# A nanobody against a bacterial methylated-DNA–protein-cysteine S-methyltransferase

The starting design is a 119-residue nanobody that sits against helices near the C-terminus of its target, a bacterial methylated-DNA–protein-cysteine S-methyltransferase. All structures and outcomes here are computed predictions, untested by experiment.

Target sequence: MNFKEKVIKIVKAIPKGKVLSYGQVASLAGFPRGARHVGGVLMTESEKFKLPWHRVINAQGGLSTYRLGFASLQKRKLQKEGLKFNQKEKIKLKEYTWEPSASFLTKIGFSDEEALKELERQNT

Starting binder: QVQLVESGGGLVQAGGSLRLSCAASGSISNILWVGWYRQAPGKQRELVATILGDGYTLYADSVKGRFTISRDNAKNTVYLQMNSLKPEDTAVYYCRHVVAGPVGNISYWGQGTQVTVSS

Computed backbone of the complex, before any changes:
């Protein structure tokens, strides 16, 4: 699976009421510095694959500033899923970040090495 | 609360086999996963094999097909069967139990057991 295919599968699988940051998606997809590339994939592929792009947020727990005019829609979608924003329009990442299981990652085509890296990341 | 004792290390010739054991003292509940790590001199410690709570196993590419992790719940022991050993497998091997705690995950580590593979 290439990076774009991994991003699509990861984002599609983010559960209702959970989120990932762009950097977390990039790291899971095997390119930890690829947060900008994740944004590009979501911009081009979200409508085609009906991706829950609203569940991908910035590293500070905030709405994406690169999607002017979409921040209000993203917030409303996340609030409808039960996420609570503070006065600075940020969520508590530790409360809402999705942690995929190692078995899930291997089932969708990730290597054992990739799944082991995620287990370690979740337990640092 | 939990004490881990590794055993089974030693000196073996290349191509040989060893079985490492990680015995846990006391009652352990809520184990999320158990991993075997190794650390060679001058290198960073690396995770080489993992068994999850449901029995699913994962291996680093460097050991896949040669090492097998397993668990005996009745003995509270996790094993690492190491076959076709190579000199590059020489390291101190550590077991790690990752357990669900009330605030977050808790890790328990063994003291390590030396494995030396001669050419």
């Amino acid at each position: 699976m290439n990076f774009k295919e991994k991003v699509i599968k990861i984002v599609k699988a983010i559960p209702k009421g959970k989120v990932l940051s762009y950097g977390q998606v990039a790291s899971l997809a095997g390119f930890p510095r690829g947060a900008r590339h994740v944004g590009g994939v979501l911009m081009t592929e979200s409508e085609k694959f009906k991706l829950p792009w609203h569940r991908v947020i910035n590293a500070q727990g905030g709405l994406s500033t690169y999607r002017l005019g979409f921040a209000s829609l993203q917030k409303r979608k996340l609030q409808k899923e039960g996420l609570k924003f503070n006065q600075k329009e940020k969520i508590k990442l530790k409360e809402y970040t999705w942690e995929p299981s190692a078995s899930f990652l291997t089932k969708i085509g990730f290597s054992d090495e990739e799944a082991l890296k995620e287990l370690e990341r979740q337990n640092t | 609360q939990v004490q881990l004792v590794e055993s089974g290390g030693g000196l073996v010739q290349a191509g040989g086999s060893l079985r490492l054991s990680c015995a846990a003292s006391g009652s352990i509940s809520n184990i999320l996963w158990v991993g075997w790590y190794r650390q060679a001199p001058g290198k960073q410690r690396e995770l080489v094999a993992t068994i999850l709570g449901d029995g699913y196993t994962l291996y680093a590419d460097s050991v896949k097909g040669r090492f097998t992790i397993s668990r005996d719940n009745a003995k509270n022991t996790v094993y690492l069967q190491m076959n076709s050993l190579k000199p590059e497998d020489t390291a101190v091997y550590y077991c790690r139990h990752v357990v669900a705690g009330p605030v977050g995950n808790i890790s328990y580590w063994g003291q390590g057991t030396q494995v030396t593979v001669s050419s």

Numbering runs sequentially along each chain, without an antibody scheme. Replacements always refer to the binder.

Binder W33, L47 and L58 cover a hydrophobic strip formed by target A115, L116 and L119. At one end, binder Y59 and K64 hold target D112, while binder D61 meets target E113. At the other, binder Y37 hydrogen-bonds to target E120, and binder R96 and N105 to target N123. Binder Y56 lies against target S103 and T106.

## CDR2 and the neighbouring loops

Mutant 1. Is T50L/L58F/N105D predicted to make the binder stick better to the target?

Result: No, predicted binding is far worse, and the mutant has no reliable placement. In CDR2, T50 only grazes target L116 and L119, while L58 packs against target D112, A115 and L116. Enlarging both may crowd the strip. N105D also puts a charge on the CDR3 partner of target N123, so the cause cannot be singled out.

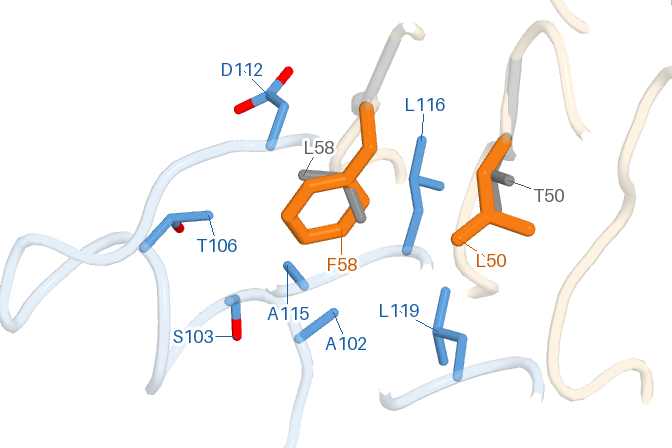
L58F and T50L, laid onto the earlier design's pose near target A115, L116 and L119, with old side chains gray, new ones orange and target residues blue. These views use one predicted model apiece and draw its polar contacts as dashes; only those that persist from model to model count as bonds in the text.

Mutant 2. Can S29T/P102R/V103T be regarded as beneficial for engaging the target?

Result: No, it is predicted to be inconsequential. Binder position 29 in CDR1 and positions 102 and 103 in CDR3 make no lasting target contact before or after, which probably explains why even an added charge matters little.

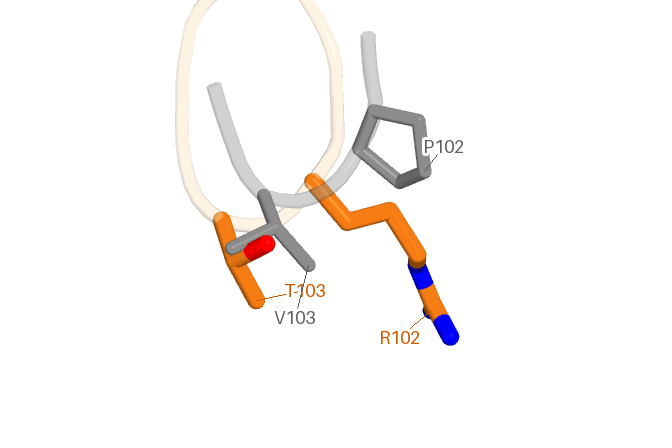
V103T and P102R, with no target residue close enough to draw.

Mutant 3. Is T50Y/L58V/R96Y better, worse or the same as the running best?

Result: Far worse in the prediction, with no dependable pose. Tyrosine adds a large ring beside target L116 and L119, valine shortens the reach of binder position 58, and the arginine that bonded to the target N123 backbone is gone. Any of these could contribute.

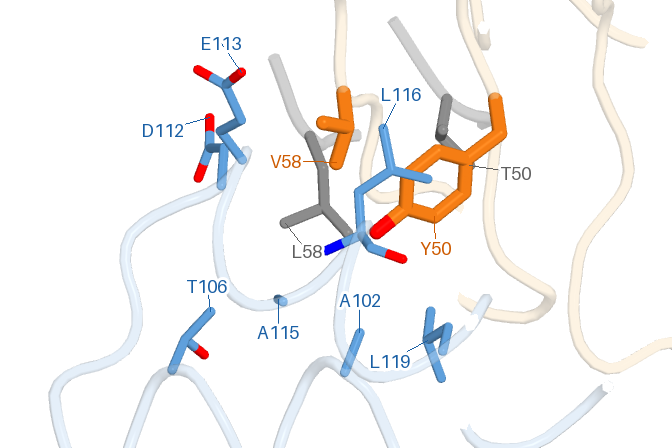
L58V and T50Y near target D112, A115, L116 and L119.

Mutant 4. Is V34Q likely to strengthen binding?

Result: No, it is probably neutral, as the prediction hardly moves. Although it neighbours binder W33 in CDR1, position 34 has no steady target contact as either valine or glutamine.

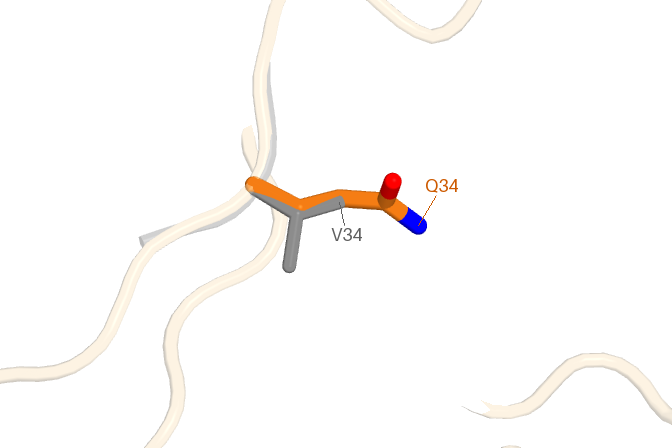
V34Q, with no target residue within drawing range.

## The hydrophobic strip and its rim

Mutant 5. What does L52F/Y56I/Y59E do to the binder's predicted affinity?

Result: It lowers it sharply, and no clear pose emerges. Binder L52 brushes target A102, S103 and L119, where a ring may not fit. Isoleucine cannot make Y56's hydrogen bond to target T106. Binder Y59 bonds to target D112 through backbone, which glutamate could preserve, but the new acid may repel that aspartate. These effects are not separated.

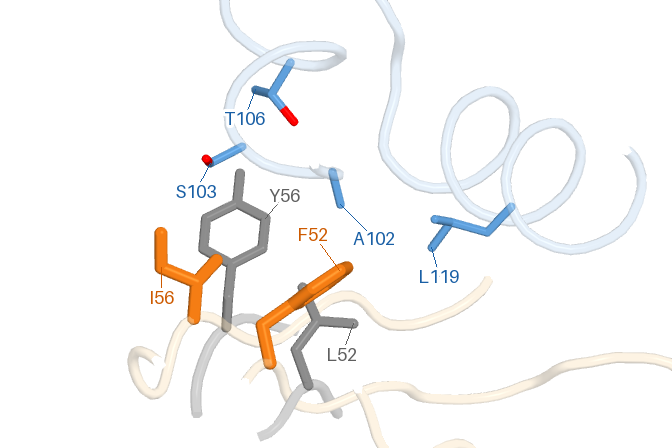
L52F and Y56I beside target A102, S103, T106 and L119.

Mutant 6. Would W33L/T50M/V98H help the binder hold the target?

Result: No, it makes predicted binding worse and leaves the placement uncertain. Binder W33 lays a broad ring on target L119 and N123, and leucine offers less surface. Binder T50 and V98, which only skim target L116/L119 and N123 respectively, both grow. Lost cover and new crowding are both plausible.

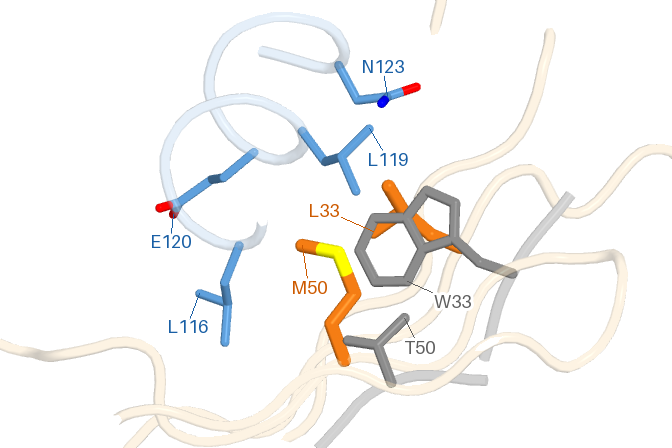
T50M and W33L near target L116, L119, E120 and N123.

Mutant 7. Can L58M be counted as beneficial?

Result: No, it is predicted to be detrimental, and the pose becomes unreliable. This lone replacement shows that position 58 matters in itself. Methionine is still hydrophobic, so leucine's compact, branched shape seems to be what suits target D112, A115 and L116.

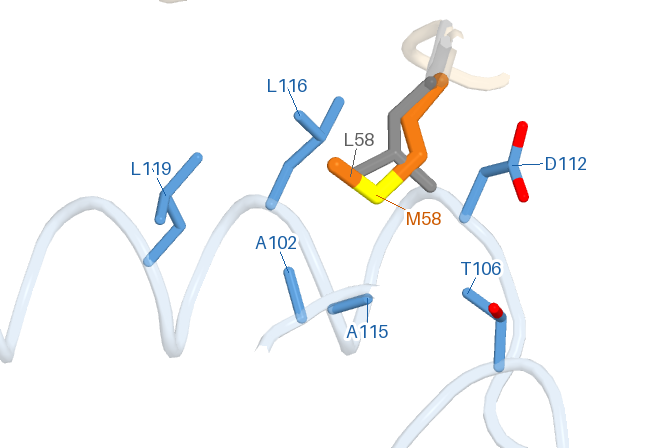
L58M beside target D112, A115, L116 and L119.

Mutant 8. How does W33Q/Y56N/Y59K compare with the running best: better, worse or the same?

Result: Far worse, by prediction, without a convincing pose. Three binder aromatics become polar or charged together. Glutamine is probably poor cover for target L119, but the changes beside target S103, T106 and D112 may share responsibility.

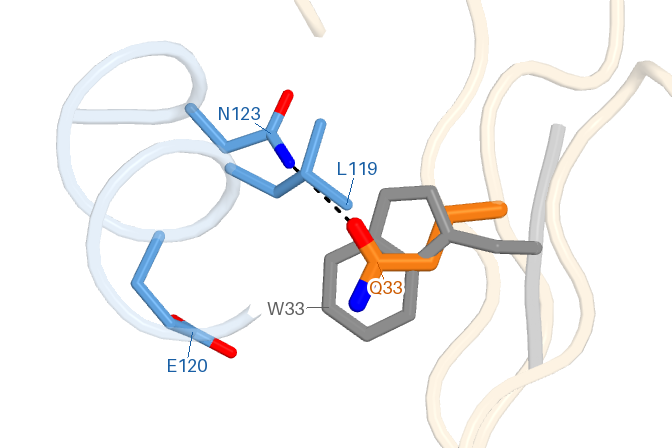
W33Q near target L119, E120 and N123.

Mutant 9. Is Y56T likely to tighten binding?

Result: Yes, it is predicted to, and this mutant becomes the running best. Tyrosine packed on target S103 and T106 and hydrogen-bonded to the latter, whereas threonine hardly reaches either. However, binder L52 now packs on target A102, and binder D54 gains a hydrogen bond to target S103. Removing the ring may let CDR2 settle closer. The isoleucine and asparagine tried here came with other replacements, so their own effects remain unknown.

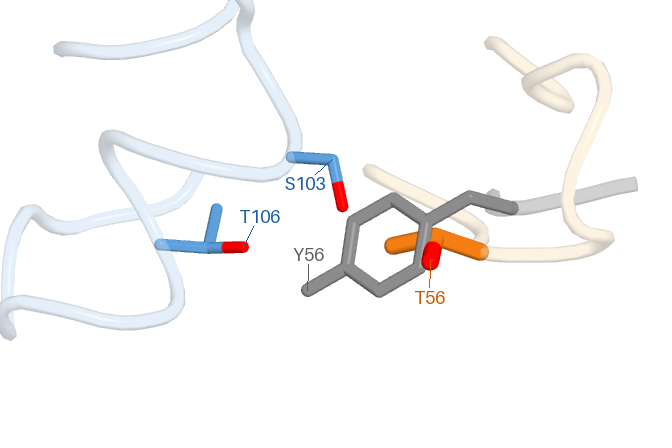
Y56T beside target S103 and T106.

## Contacts around target S103, D112 and N123

Mutant 10. What happens to predicted affinity with Y59K/R96E/N105Y?

Result: It falls steeply, and the mutant finds no settled position. The replacements alter the binder residue that bonds to target D112 and both that bond to target N123. R96E also reverses a charge near acidic target E120, a plausible but unisolated source of repulsion.

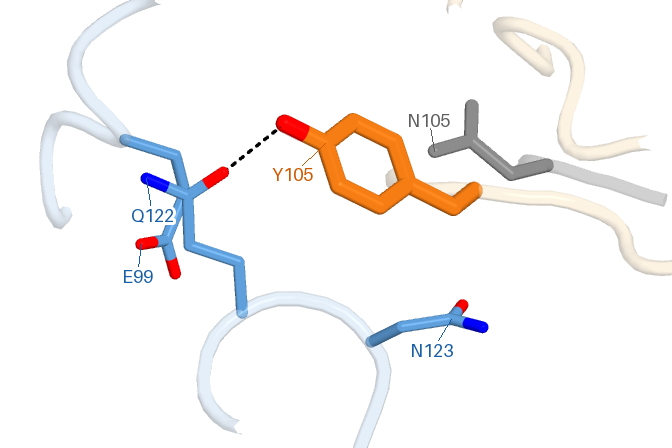
N105Y near target E99, Q122 and N123.

Mutant 11. Does D54N/L58F/Y59W make the modelled binder stick better?

Result: No, predicted binding is much worse, with no trustworthy pose. Asparagine could in principle keep D54's hydrogen bond to target S103. The larger side chains at binder positions 58 and 59, both beside target D112, are likelier culprits given the sensitivity of L58.

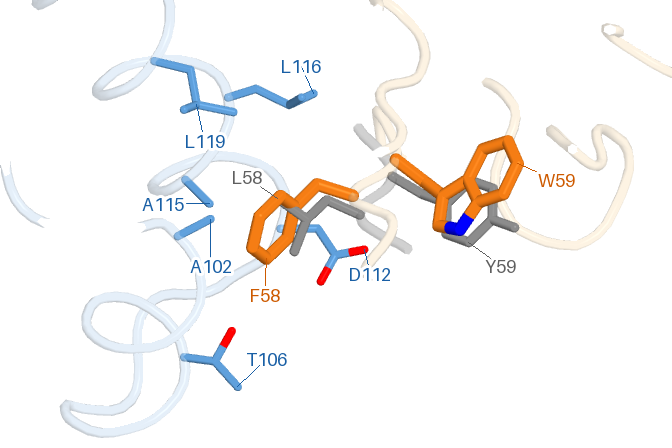
L58F and Y59W near target D112, A115 and L116.

Mutant 12. Should S29T/L52F/G104P be considered beneficial?

Result: No, it is predicted to be strongly detrimental, and the pose is undetermined. S29T, away from the target, was tolerated in mutant 2. Phenylalanine may be too bulky where binder L52 packs on target A102 and S103. Binder G104 makes no steady contact, but proline could distort CDR3.

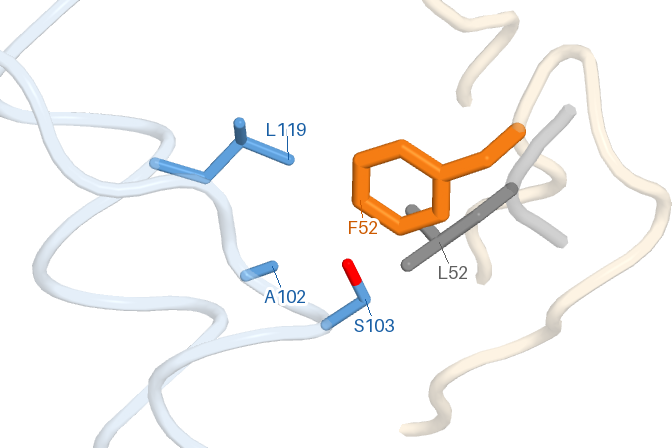
L52F beside target A102, S103 and L119.

Mutant 13. Is L58K better than, worse than or the same as the running best?

Result: Far worse in the model, which cannot place it with confidence. Lysine might seem a natural partner for target D112, but this position also covers target A115 and L116. Losing leucine's fit and burying a charge there probably outweigh any attraction.

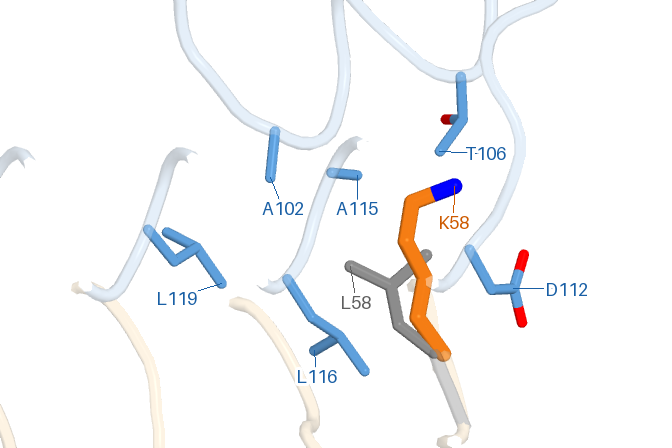
L58K, laid onto the earlier design's pose, near target D112, A115 and L116.

Mutant 14. Is V34Q/L52D/V99A likely to strengthen binding?

Result: Yes, predicted binding improves greatly, and all three replacements join Y56T in the running best. Binder D52 keeps leucine's contact with target A102 and adds a hydrogen bond to the target S103 backbone. A short carboxylate suits exposed backbone NH groups near the start of a helix. Binder T50 now packs on target L116, and binder T56 on target A102 and S103, although binder W33 loses target N123.

Binder positions 34 and 99 make no steady contact before or after, and V34Q alone was neutral earlier. L52D is therefore the likeliest contributor, though it is never tested alone.

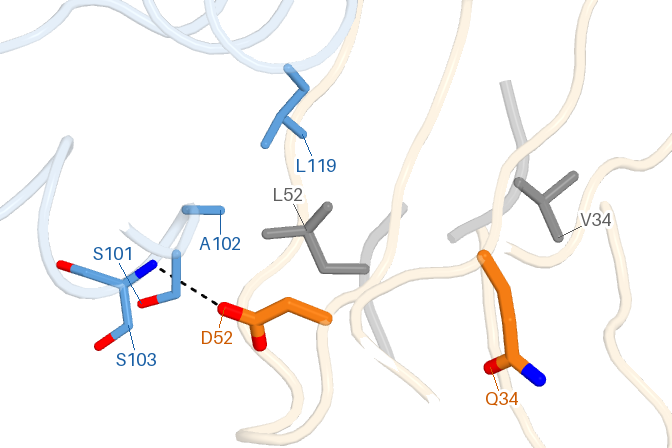
L52D and V34Q, with target S101, A102, S103 and L119.

## The edges of the interface

Mutant 15. What does W33Y/T56L/V103T do to computed affinity?

Result: It lowers it greatly, though a pose persists. Binder Y33 still packs on target L119 and adds a hydrogen bond to target N123. Binder L56 keeps threonine's contacts with target A102 and S103. The visible losses are small: binder D52 leaves target A102, and binder position 103 no longer brushes target E95. Leucine may nudge CDR2 outward, but the contacts do not explain so large a drop.

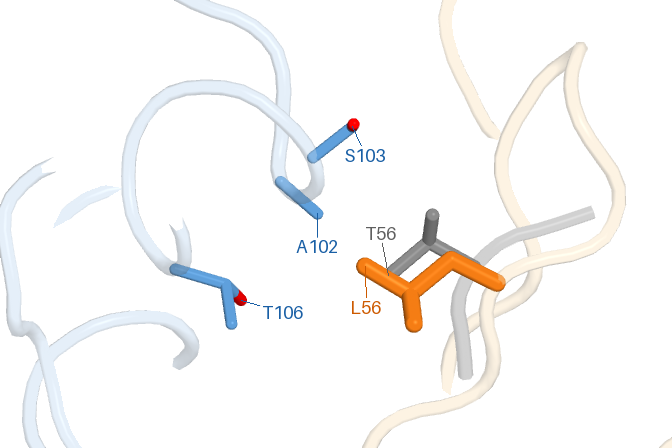
T56L beside target A102, S103 and T106.

Mutant 16. Is L32K expected to make the binder stick better?

Result: Yes, it improves predicted binding and is added to the running best. Leucine at this CDR1 position had no steady target contact. Lysine forms a salt bridge with E99 in a target loop, its long, positive side chain apparently extending the interface to an acid at the rim.

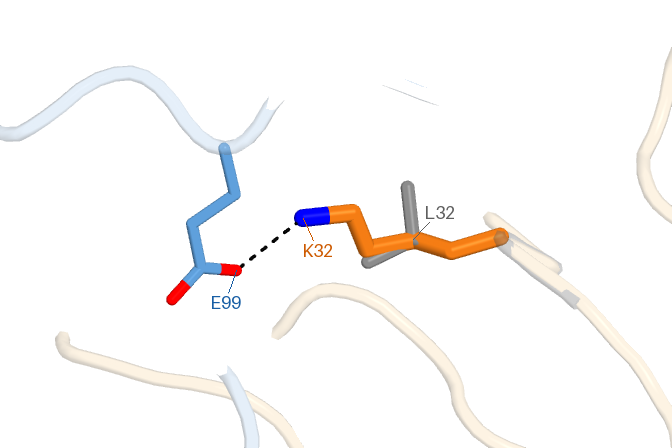
L32K beside target E99.

Mutant 17. Can R96Y be regarded as beneficial for engagement?

Result: No, it is predicted to be inconsequential, so arginine stays. In the running best, binder R96 forms a salt bridge with target E120. Tyrosine instead hydrogen-bonds to target N123, apparently an even trade. This suggests that the replacements at positions 50 and 58 mattered more in mutant 3.

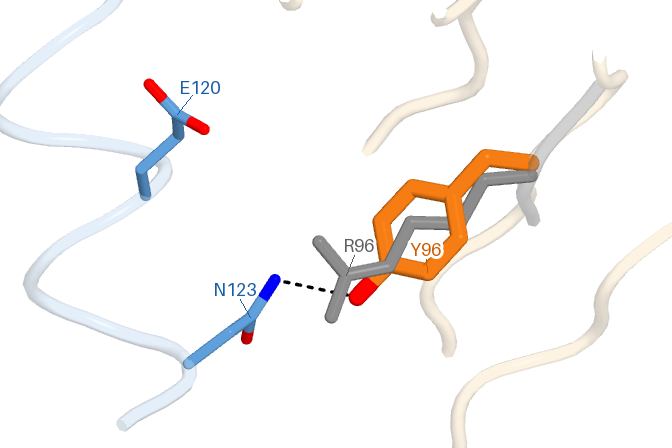
R96Y near target E120 and N123.

## What this target wants

The best design overall is mutant 16, carrying L32K/V34Q/L52D/Y56T/V99A. It is predicted to bind far better than the start, with a confidently modelled interface.

Final binder: QVQLVESGGGLVQAGGSLRLSCAASGSISNIKWQGWYRQAPGKQRELVATIDGDGTTLYADSVKGRFTISRDNAKNTVYLQMNSLKPEDTAVYYCRHVAAGPVGNISYWGQGTQVTVSS

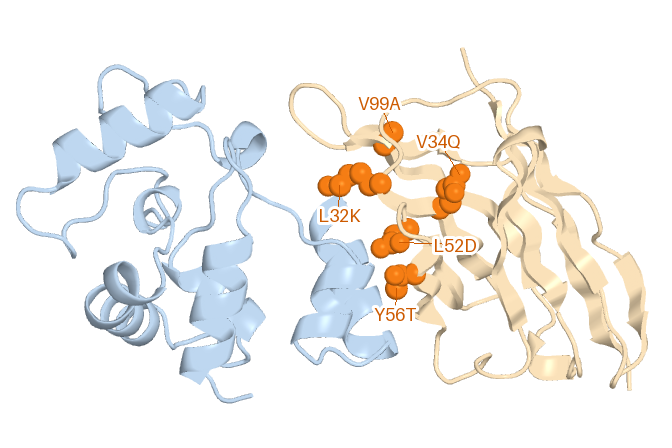
The whole final complex, with the target pale blue, the binder pale orange and side chains that differ from the start as orange spheres.

The predictions favor a close-fitting cover over target A115, L116 and L119, supplied by binder W33, L47, T50 and L58. Leucine at 58 is the clearest preference, since methionine and lysine each score against the design on their own. Every mutant that alters binder W33, T50 or Y59 also fares worse, though always with other replacements present.

Beside target A102 and S103, the predictions favor short polar side chains: binder D52, D54 and T56. Around the acidic rim, they favor binder K32 for target E99 and retain binder K64 and the Y59 backbone bond for target D112. Binder Y37 and R96 serve target E120, with tyrosine an equal option at 96, and binder N105 bonds to target E99 and N123.

The models argue for avoiding a charge on the hydrophobic strip, and for caution with extra bulk at binder positions 50, 52, 56 and 58. They also warn against judging a replacement by its own contacts alone, since a smaller side chain can let its neighbours fit better.